Interviewer: How does an antibody cover exposed hydrophobic side chains while also satisfying the backbone groups and acidic residues beside them? That is the problem at this site on the sporulation protein YabP, from Bacillota.

The target sequence: MVEQGKGKRQELHLFQRKLLEISGVQNVESFDSEEFLLQTELGHLTIRGQNLHIKNLNLEQGLVSIEGLVNSLSYLEPGSHSSNKGFLGKLFR

The starting Fv: VH: EVQLVQSGAEVKKPGSSVKVSCKASGGSISDAIVSWVRQAPGQGLEWMGGIIPTYGLKNYAQKFQGRVTITADESTSTAYMELSSLRSEDTAVYYCARRSYKGISVYIWGQGTLVTVSS VL: NFMLTQPHSVSESPGKTVTISCTRSSGSIGSRRVYWYQQRPGSAPTTVIYRDTERPSGVPDRFSGSIDSSSNSASLTISGLKTEDEADYYCQSNGGNMFHMVFGGGTKLTVL

Here is the predicted structure of the unmutated complex.
């Protein structure tokens, strides 16, 4: 059983496509205004959008709040990211 | 456009400390990652650590853990890197670099600060 | 953790094209953004490529970046080489967190 801060499970709450609240985040591996790459117990989570920014960040409790226009959320299984060639890499731009 | 202006060159004796400043103009260090990178003479770029001033979050390279302290003052838009217990191998040019996490995520580099450690 | 390996030096004539490789030792090159920096002698680095393939404003379109998953590498390609392109070039990717910058060893480009 793995605990991270006070949250024991991952939840995603998306409000009006403009506010995304996430629990169960282990690490923010990279981010910019168009993409967040998060490490979680359930796999890597990629969030894409426009004008994205951190509203709140508390990694001790595993909490991340992202503000901006959210276009997609995708979980990536271990290994699937390494098998993506060309096409998906261009989409992350 | 944001520009980073660093403090001037310093000559230090072994065992002392140095504190380098990095001031942002034309923007702020809020909503950004500020990184510190050094380059010894004739060598490559070496990451030392970084800070997100808005959240007070920091991380240091293991090599410098215990000797480096990175801080920021958002009111003056200035980041600082302090390196203690200086040795001759710490002679290098020290750079700050800034990447906004709002808008275009391009690293902008300061001009560099030469720190010479000699007896 | 991983290393980024670059050739120590490359050279080419003005007007020609050069490609500088950046090979990641473990894990996928495509899992993290790749940046490229140009450093002229005595100067600070400047960004010539960000987010794998993007050019900052003011960087000529003869600079391009690419990712090759099969060789687990990134590349910086400079076409129409000019003498002012003579510099050291570094690739960089994020390590295990959003702060950690992993740099390649650098490549000295000579324009003969």

Designer: Numbering each chain sequentially, the site offers hydrophobic V28, F31, I54 and L57, and acidic E29, D32, E34 and E35. All structures and outcomes here are computed, with no experimental support.

Interviewer: VL T53, in CDR-L2, has no stable contact with the target. What does T53W do?

Designer: It ranks level with the start, which remains the current lead. The pose shifts and the tryptophan only grazes target F87, probably too lightly to matter.

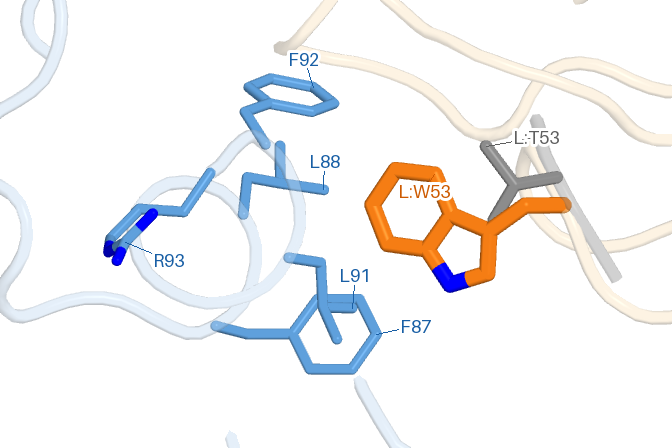
VL T53W near target F87, L88 and L91, with the old side chain gray, the new one orange and target residues blue. Dashes in these pictures mark polar contacts in a single prediction; the discussion ignores those that don't recur across predictions.

Interviewer: VH I33 rests on target F31, while VH Y55 lies against I54, N56 and L57 and hydrogen-bonds to the K55 backbone. How does VH I33L/Y55F fare?

Designer: It ranks far higher and becomes the current lead. Leucine keeps target F31, and phenylalanine covers I54 through L57. VH R99 gains packing against F31, while VH G103 loses its backbone hydrogen bond to target S33. The strand may prefer a wholly nonpolar ring, but the credit cannot be divided between the edits.

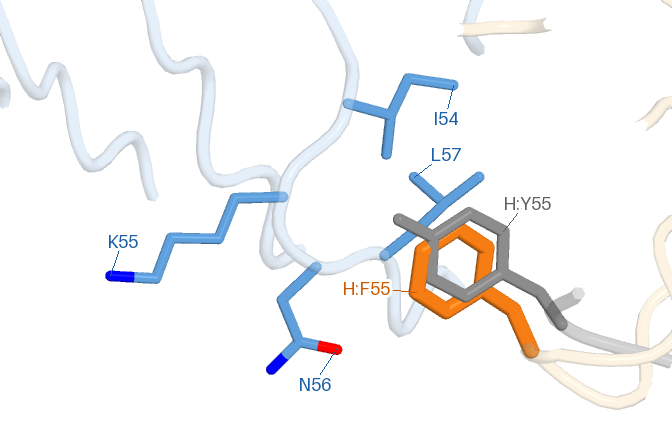
VH Y55F beside target I54, K55, N56 and L57.

Interviewer: VL M98 pairs its backbone with target V28 and E29 and contacts V28, F31 and L57. What about VH F55H/VL M98W?

Designer: The mutant is far inferior by the score. No reliable pose emerges, so contacts cannot explain the result.

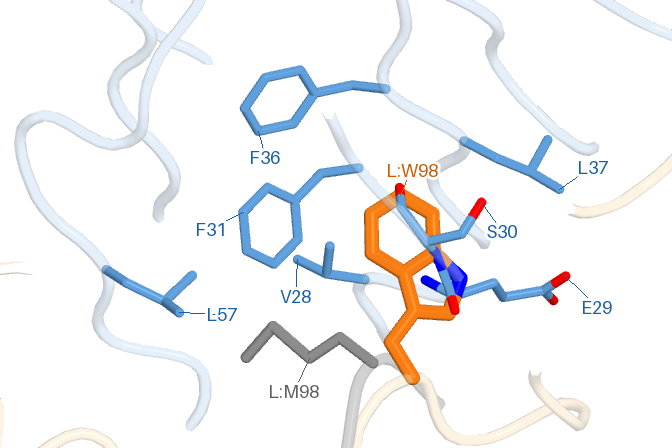
VL M98W, laid onto the earlier design's pose, near target V28, F31 and L57.

Interviewer: VH F55 spans target I54 through L57, and VH S105 just brushes D32 and S33. And VH F55W/S105H?

Designer: The modelled interface deteriorates sharply. Histidine meets target F31, D32 and S33 and bonds to the S33 backbone, but tryptophan loses I54, and VL M98 loses target L57. Either larger side chain could be disturbing the fit.

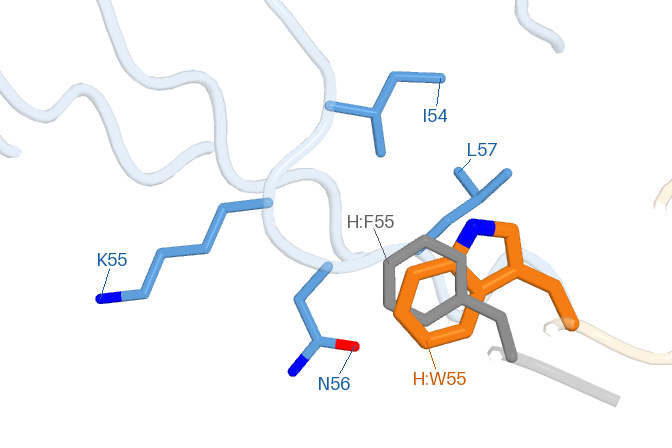
VH F55W beside target I54 through L57.

Interviewer: Suppose the methionine against target V28, F31 and L57 changes alone, as VL M98F?

Designer: That ranks lower. The packing partners and backbone bonds persist, so they offer no explanation. Perhaps a flexible chain fits here better than a rigid ring.

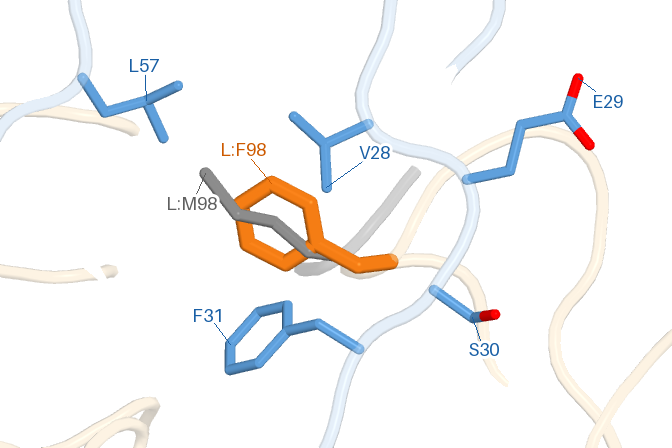
VL M98F with target V28, E29, F31 and L57.

Interviewer: VH L57, in CDR-H2, leans on the target's own L57. What comes of VH L57E?

Designer: It is expected to enhance affinity and joins the current lead. Glutamate keeps target L57, reaches L59 and hydrogen-bonds to the L59 backbone, although VL M98 loses target L57. A polar tip that satisfies a backbone group is the likely benefit.

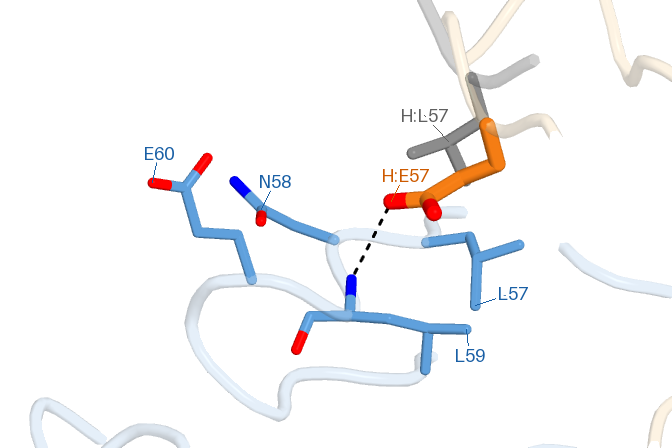
VH L57E beside target L57, N58 and L59.

Interviewer: In CDR-L1, VL S28 skims target N84 and VL R33 forms a salt bridge with D32. How does VL S28N/R33Y compare?

Designer: It underperforms heavily in silico. The pose shifts, asparagine grazes target S82 and S83, and tyrosine lies against D32, E35 and K90. Losing the charge pair is a plausible cause, though this mutant does not separate the edits.

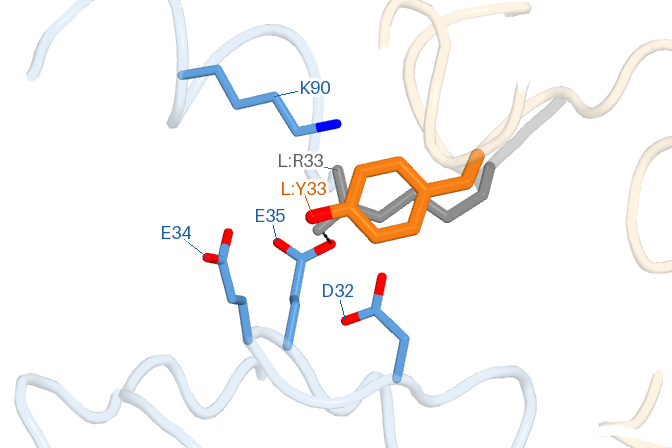
VL R33Y with target D32, E35 and K90.

Interviewer: VL M98 now contacts target V28 and F31, with its backbone pairing intact. What does M98W do by itself?

Designer: It ranks far lower. Tryptophan keeps those interactions and adds target I54 and L57, but VH L33 loses F31. The bulky ring probably crowds a patch that the two chains share, so extra contacts need not mean a better fit.

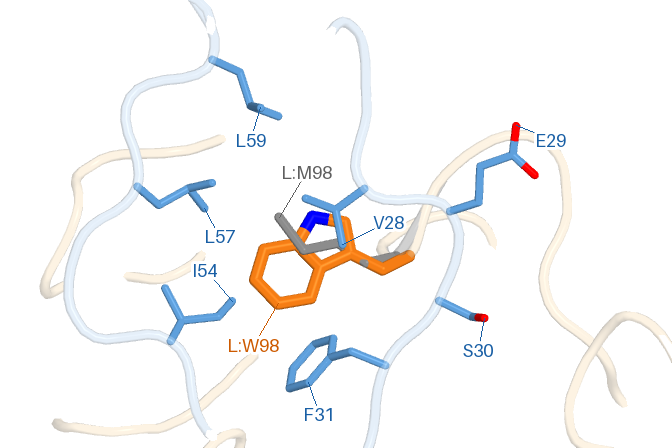
VL M98W among target V28, F31, I54 and L57.

Interviewer: And VL S28L, at the serine that skims target N84?

Designer: The ranking is essentially unchanged, and the current lead stays. Leucine settles against target G86, apparently a peripheral contact of little value.

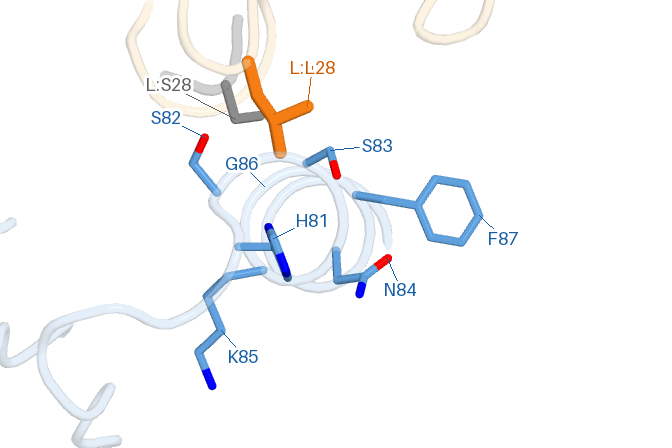
VL S28L near target N84, K85 and G86.

Interviewer: VL R51 lies against target D32 and E34, forming salt bridges with both. What happens with R51Y?

Designer: That edit is expected to reduce affinity. Tyrosine contacts target D32 and hydrogen-bonds to S33, while VL R33 picks up a bridge to E34 and VL M98 regains target L57. These gains seemingly cannot replace a positive charge between acidic side chains.

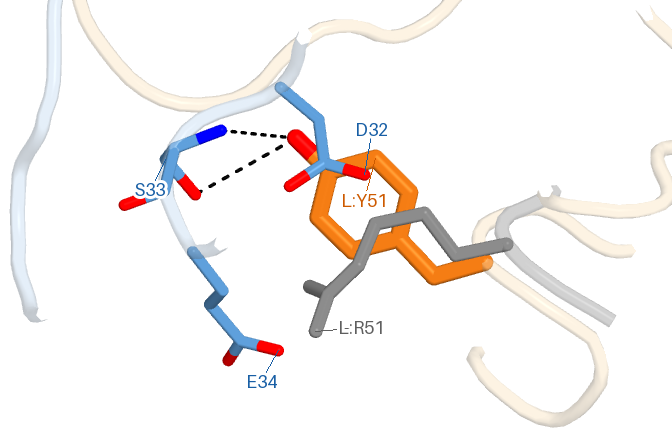
VL R51Y beside target D32, S33 and E34.

Interviewer: VL N97, in CDR-L3, makes only glancing contact with target N27, V28 and E29. What about N97L?

Designer: It is inferior by the score. Leucine makes the same faint contacts, leaving the cause unclear. Asparagine might help shape the loop, whose neighboring residues bond to the target through their backbones.

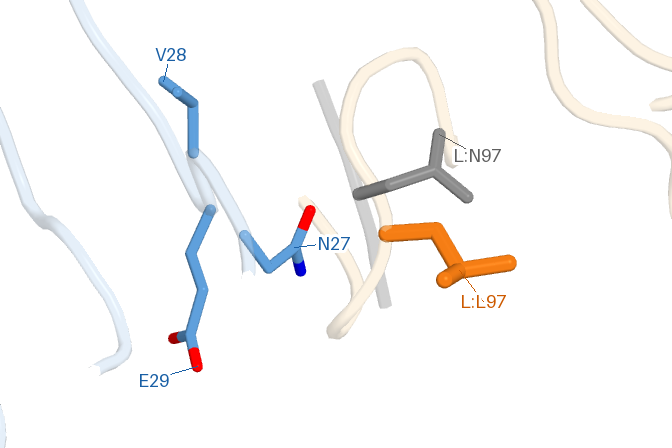
VL N97L near target N27, V28 and E29.

Interviewer: VL S31 is just within reach of target L37 and H81. How does S31K do?

Designer: It performs about the same in silico and is not kept. Lysine rests on target H81 and VL R33 gains a bridge to target E34, with no evident net benefit.

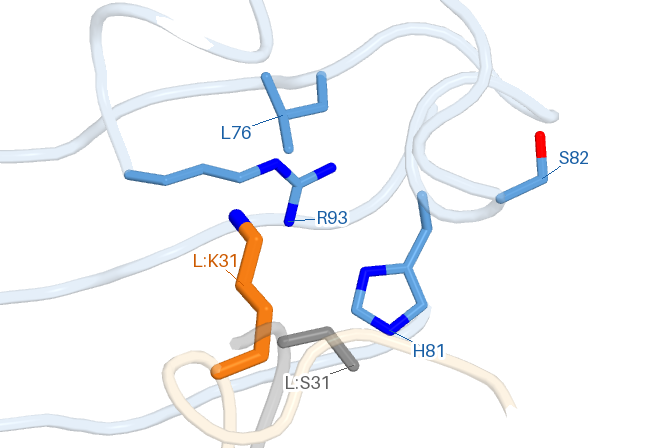
VL S31K near target L76, H81 and S82.

Interviewer: VH E57 contacts target L57 and L59 and bonds to the L59 backbone. What follows from E57Q?

Designer: The two are roughly tied, so glutamate stays. Glutamine makes the same contacts, suggesting that the hydrogen bond matters more than the charge.

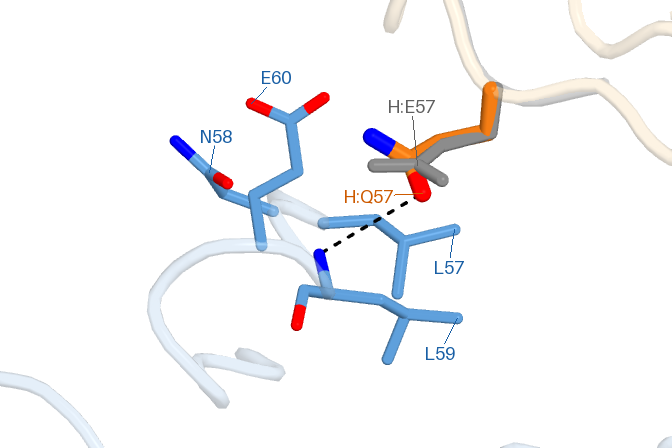
VH E57Q beside target L57, L59 and E60.

Interviewer: What about VL R33Y alone, at the arginine paired with target D32?

Designer: The modelled interface deteriorates greatly. Tyrosine still touches D32 but cannot form a salt bridge. This edit suffices for a large loss without VL S28N, which points to the charge pair.

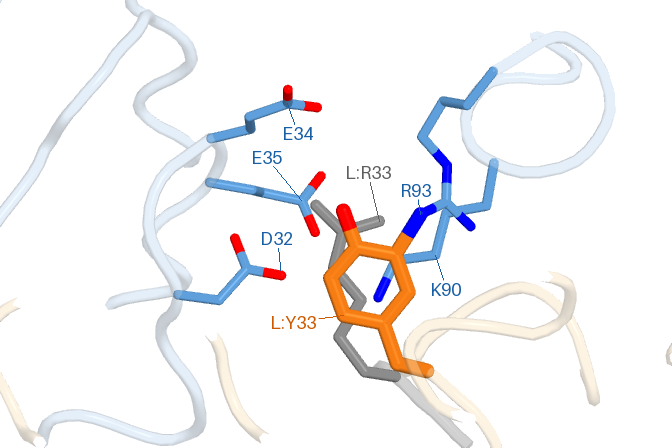
VL R33Y with target D32, E34 and E35.

Interviewer: VH Y101, in CDR-H3, sits against target F31 and I54. How does Y101N fare?

Designer: It outperforms the current lead in silico and replaces it. Asparagine gives up target F31 but keeps I54 and hydrogen-bonds to its backbone, and VL M98 now reaches I54 too. The smaller amide probably satisfies the strand's backbone while leaving room for methionine.

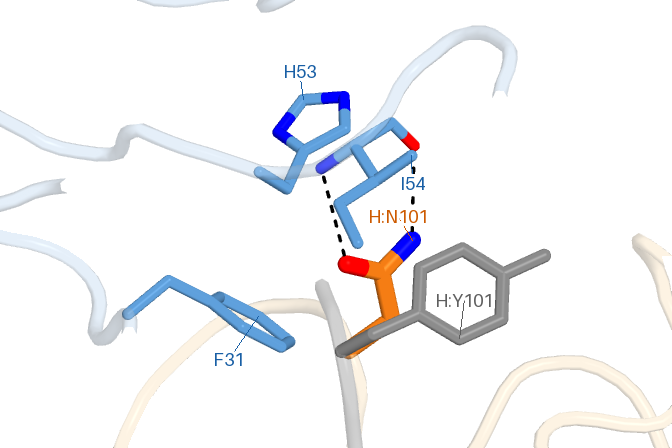
VH Y101N with target F31, H53 and I54.

Interviewer: VH R99 contacts target F31 and bonds to its backbone, while VH F55 covers I54 through L57. And VH F55I/R99W?

Designer: It ranks lower. Tryptophan preserves the F31 interactions and adds target D32, but isoleucine retains only L57. VH E57 loses its hold on target L59, and VL R33 its bridge to D32. VH N101 gains target H53, and VH S105 gains D32 and a bond to the S33 backbone. Reduced strand coverage may outweigh those gains, though neither edit is isolated.

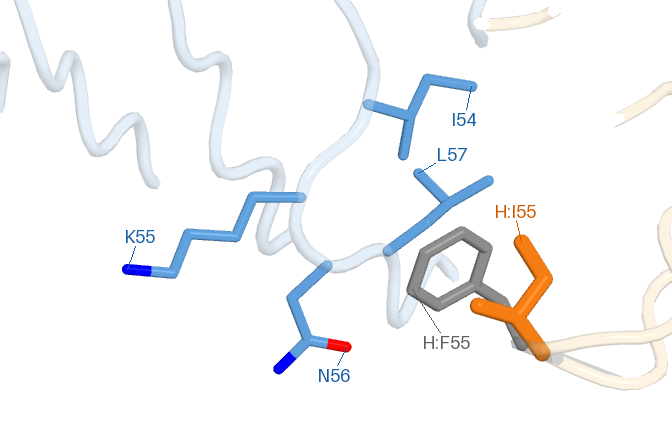
VH F55I beside target I54 through L57.

Interviewer: VH L33 rests on target F31. What does L33V change?

Designer: Predicted affinity holds about steady, and leucine stays. Valine also contacts F31, and VL M98 regains target L57, so a shorter aliphatic side chain seems adequate.

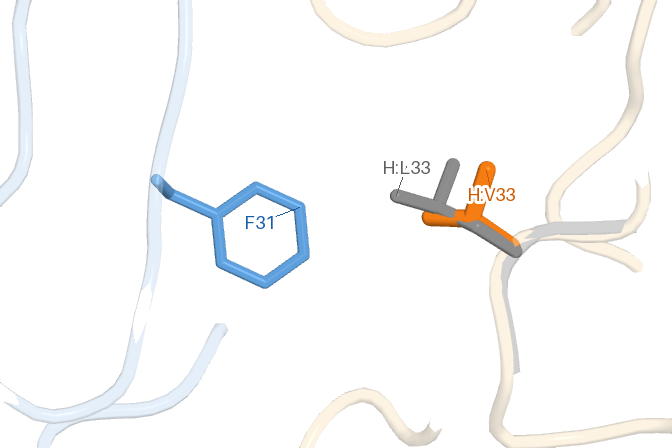
VH L33V beside target F31.

Interviewer: Which design stands highest overall?

Designer: The one carrying VH I33L/Y55F/L57E/Y101N, with VL unchanged. It ranks far above the start, and its interface is predicted with confidence.

Its sequence: VH: EVQLVQSGAEVKKPGSSVKVSCKASGGSISDALVSWVRQAPGQGLEWMGGIIPTFGEKNYAQKFQGRVTITADESTSTAYMELSSLRSEDTAVYYCARRSNKGISVYIWGQGTLVTVSS VL: NFMLTQPHSVSESPGKTVTISCTRSSGSIGSRRVYWYQQRPGSAPTTVIYRDTERPSGVPDRFSGSIDSSSNSASLTISGLKTEDEADYYCQSNGGNMFHMVFGGGTKLTVL

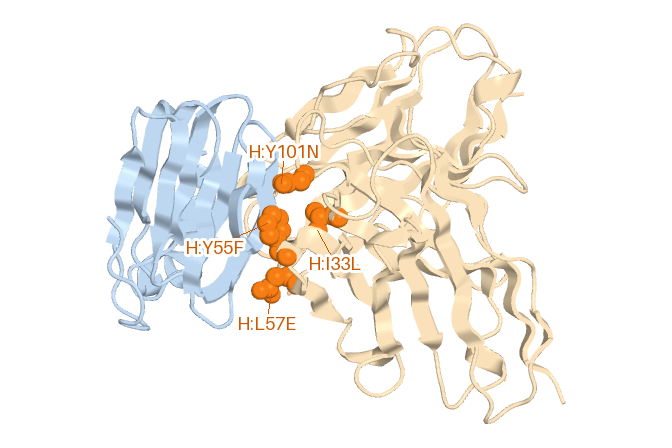
The whole final complex, with the target pale blue, the binder pale orange and side chains that differ from the start as orange spheres.

Interviewer: So what does this target want from a binder?

Designer: The predictions favor closely fitted nonpolar side chains over the hydrophobic patch: leucine or valine at VH 33 against target F31, phenylalanine at VH 55 along I54 through L57, and methionine at VL 98 against V28, F31 and I54. The case for VH F55 rests on combined edits only.

Around that patch they favor hydrogen bonds to the target's backbone, from glutamate or glutamine at VH 57 to L59, from VH N101 to I54, from VH R99 to F31, and from the VL M98 backbone to V28 and E29. The acidic stretch suits arginines, with VL R32 facing target E29, VL R33 facing D32 and E35, and VL R51 facing E34.

Edits at VL 28, 31 and 53 offer little by themselves. The predictions argue against aromatic rings at VL 98, leucine at VL 97, and trading the arginine at VL 33 or VL 51 for tyrosine.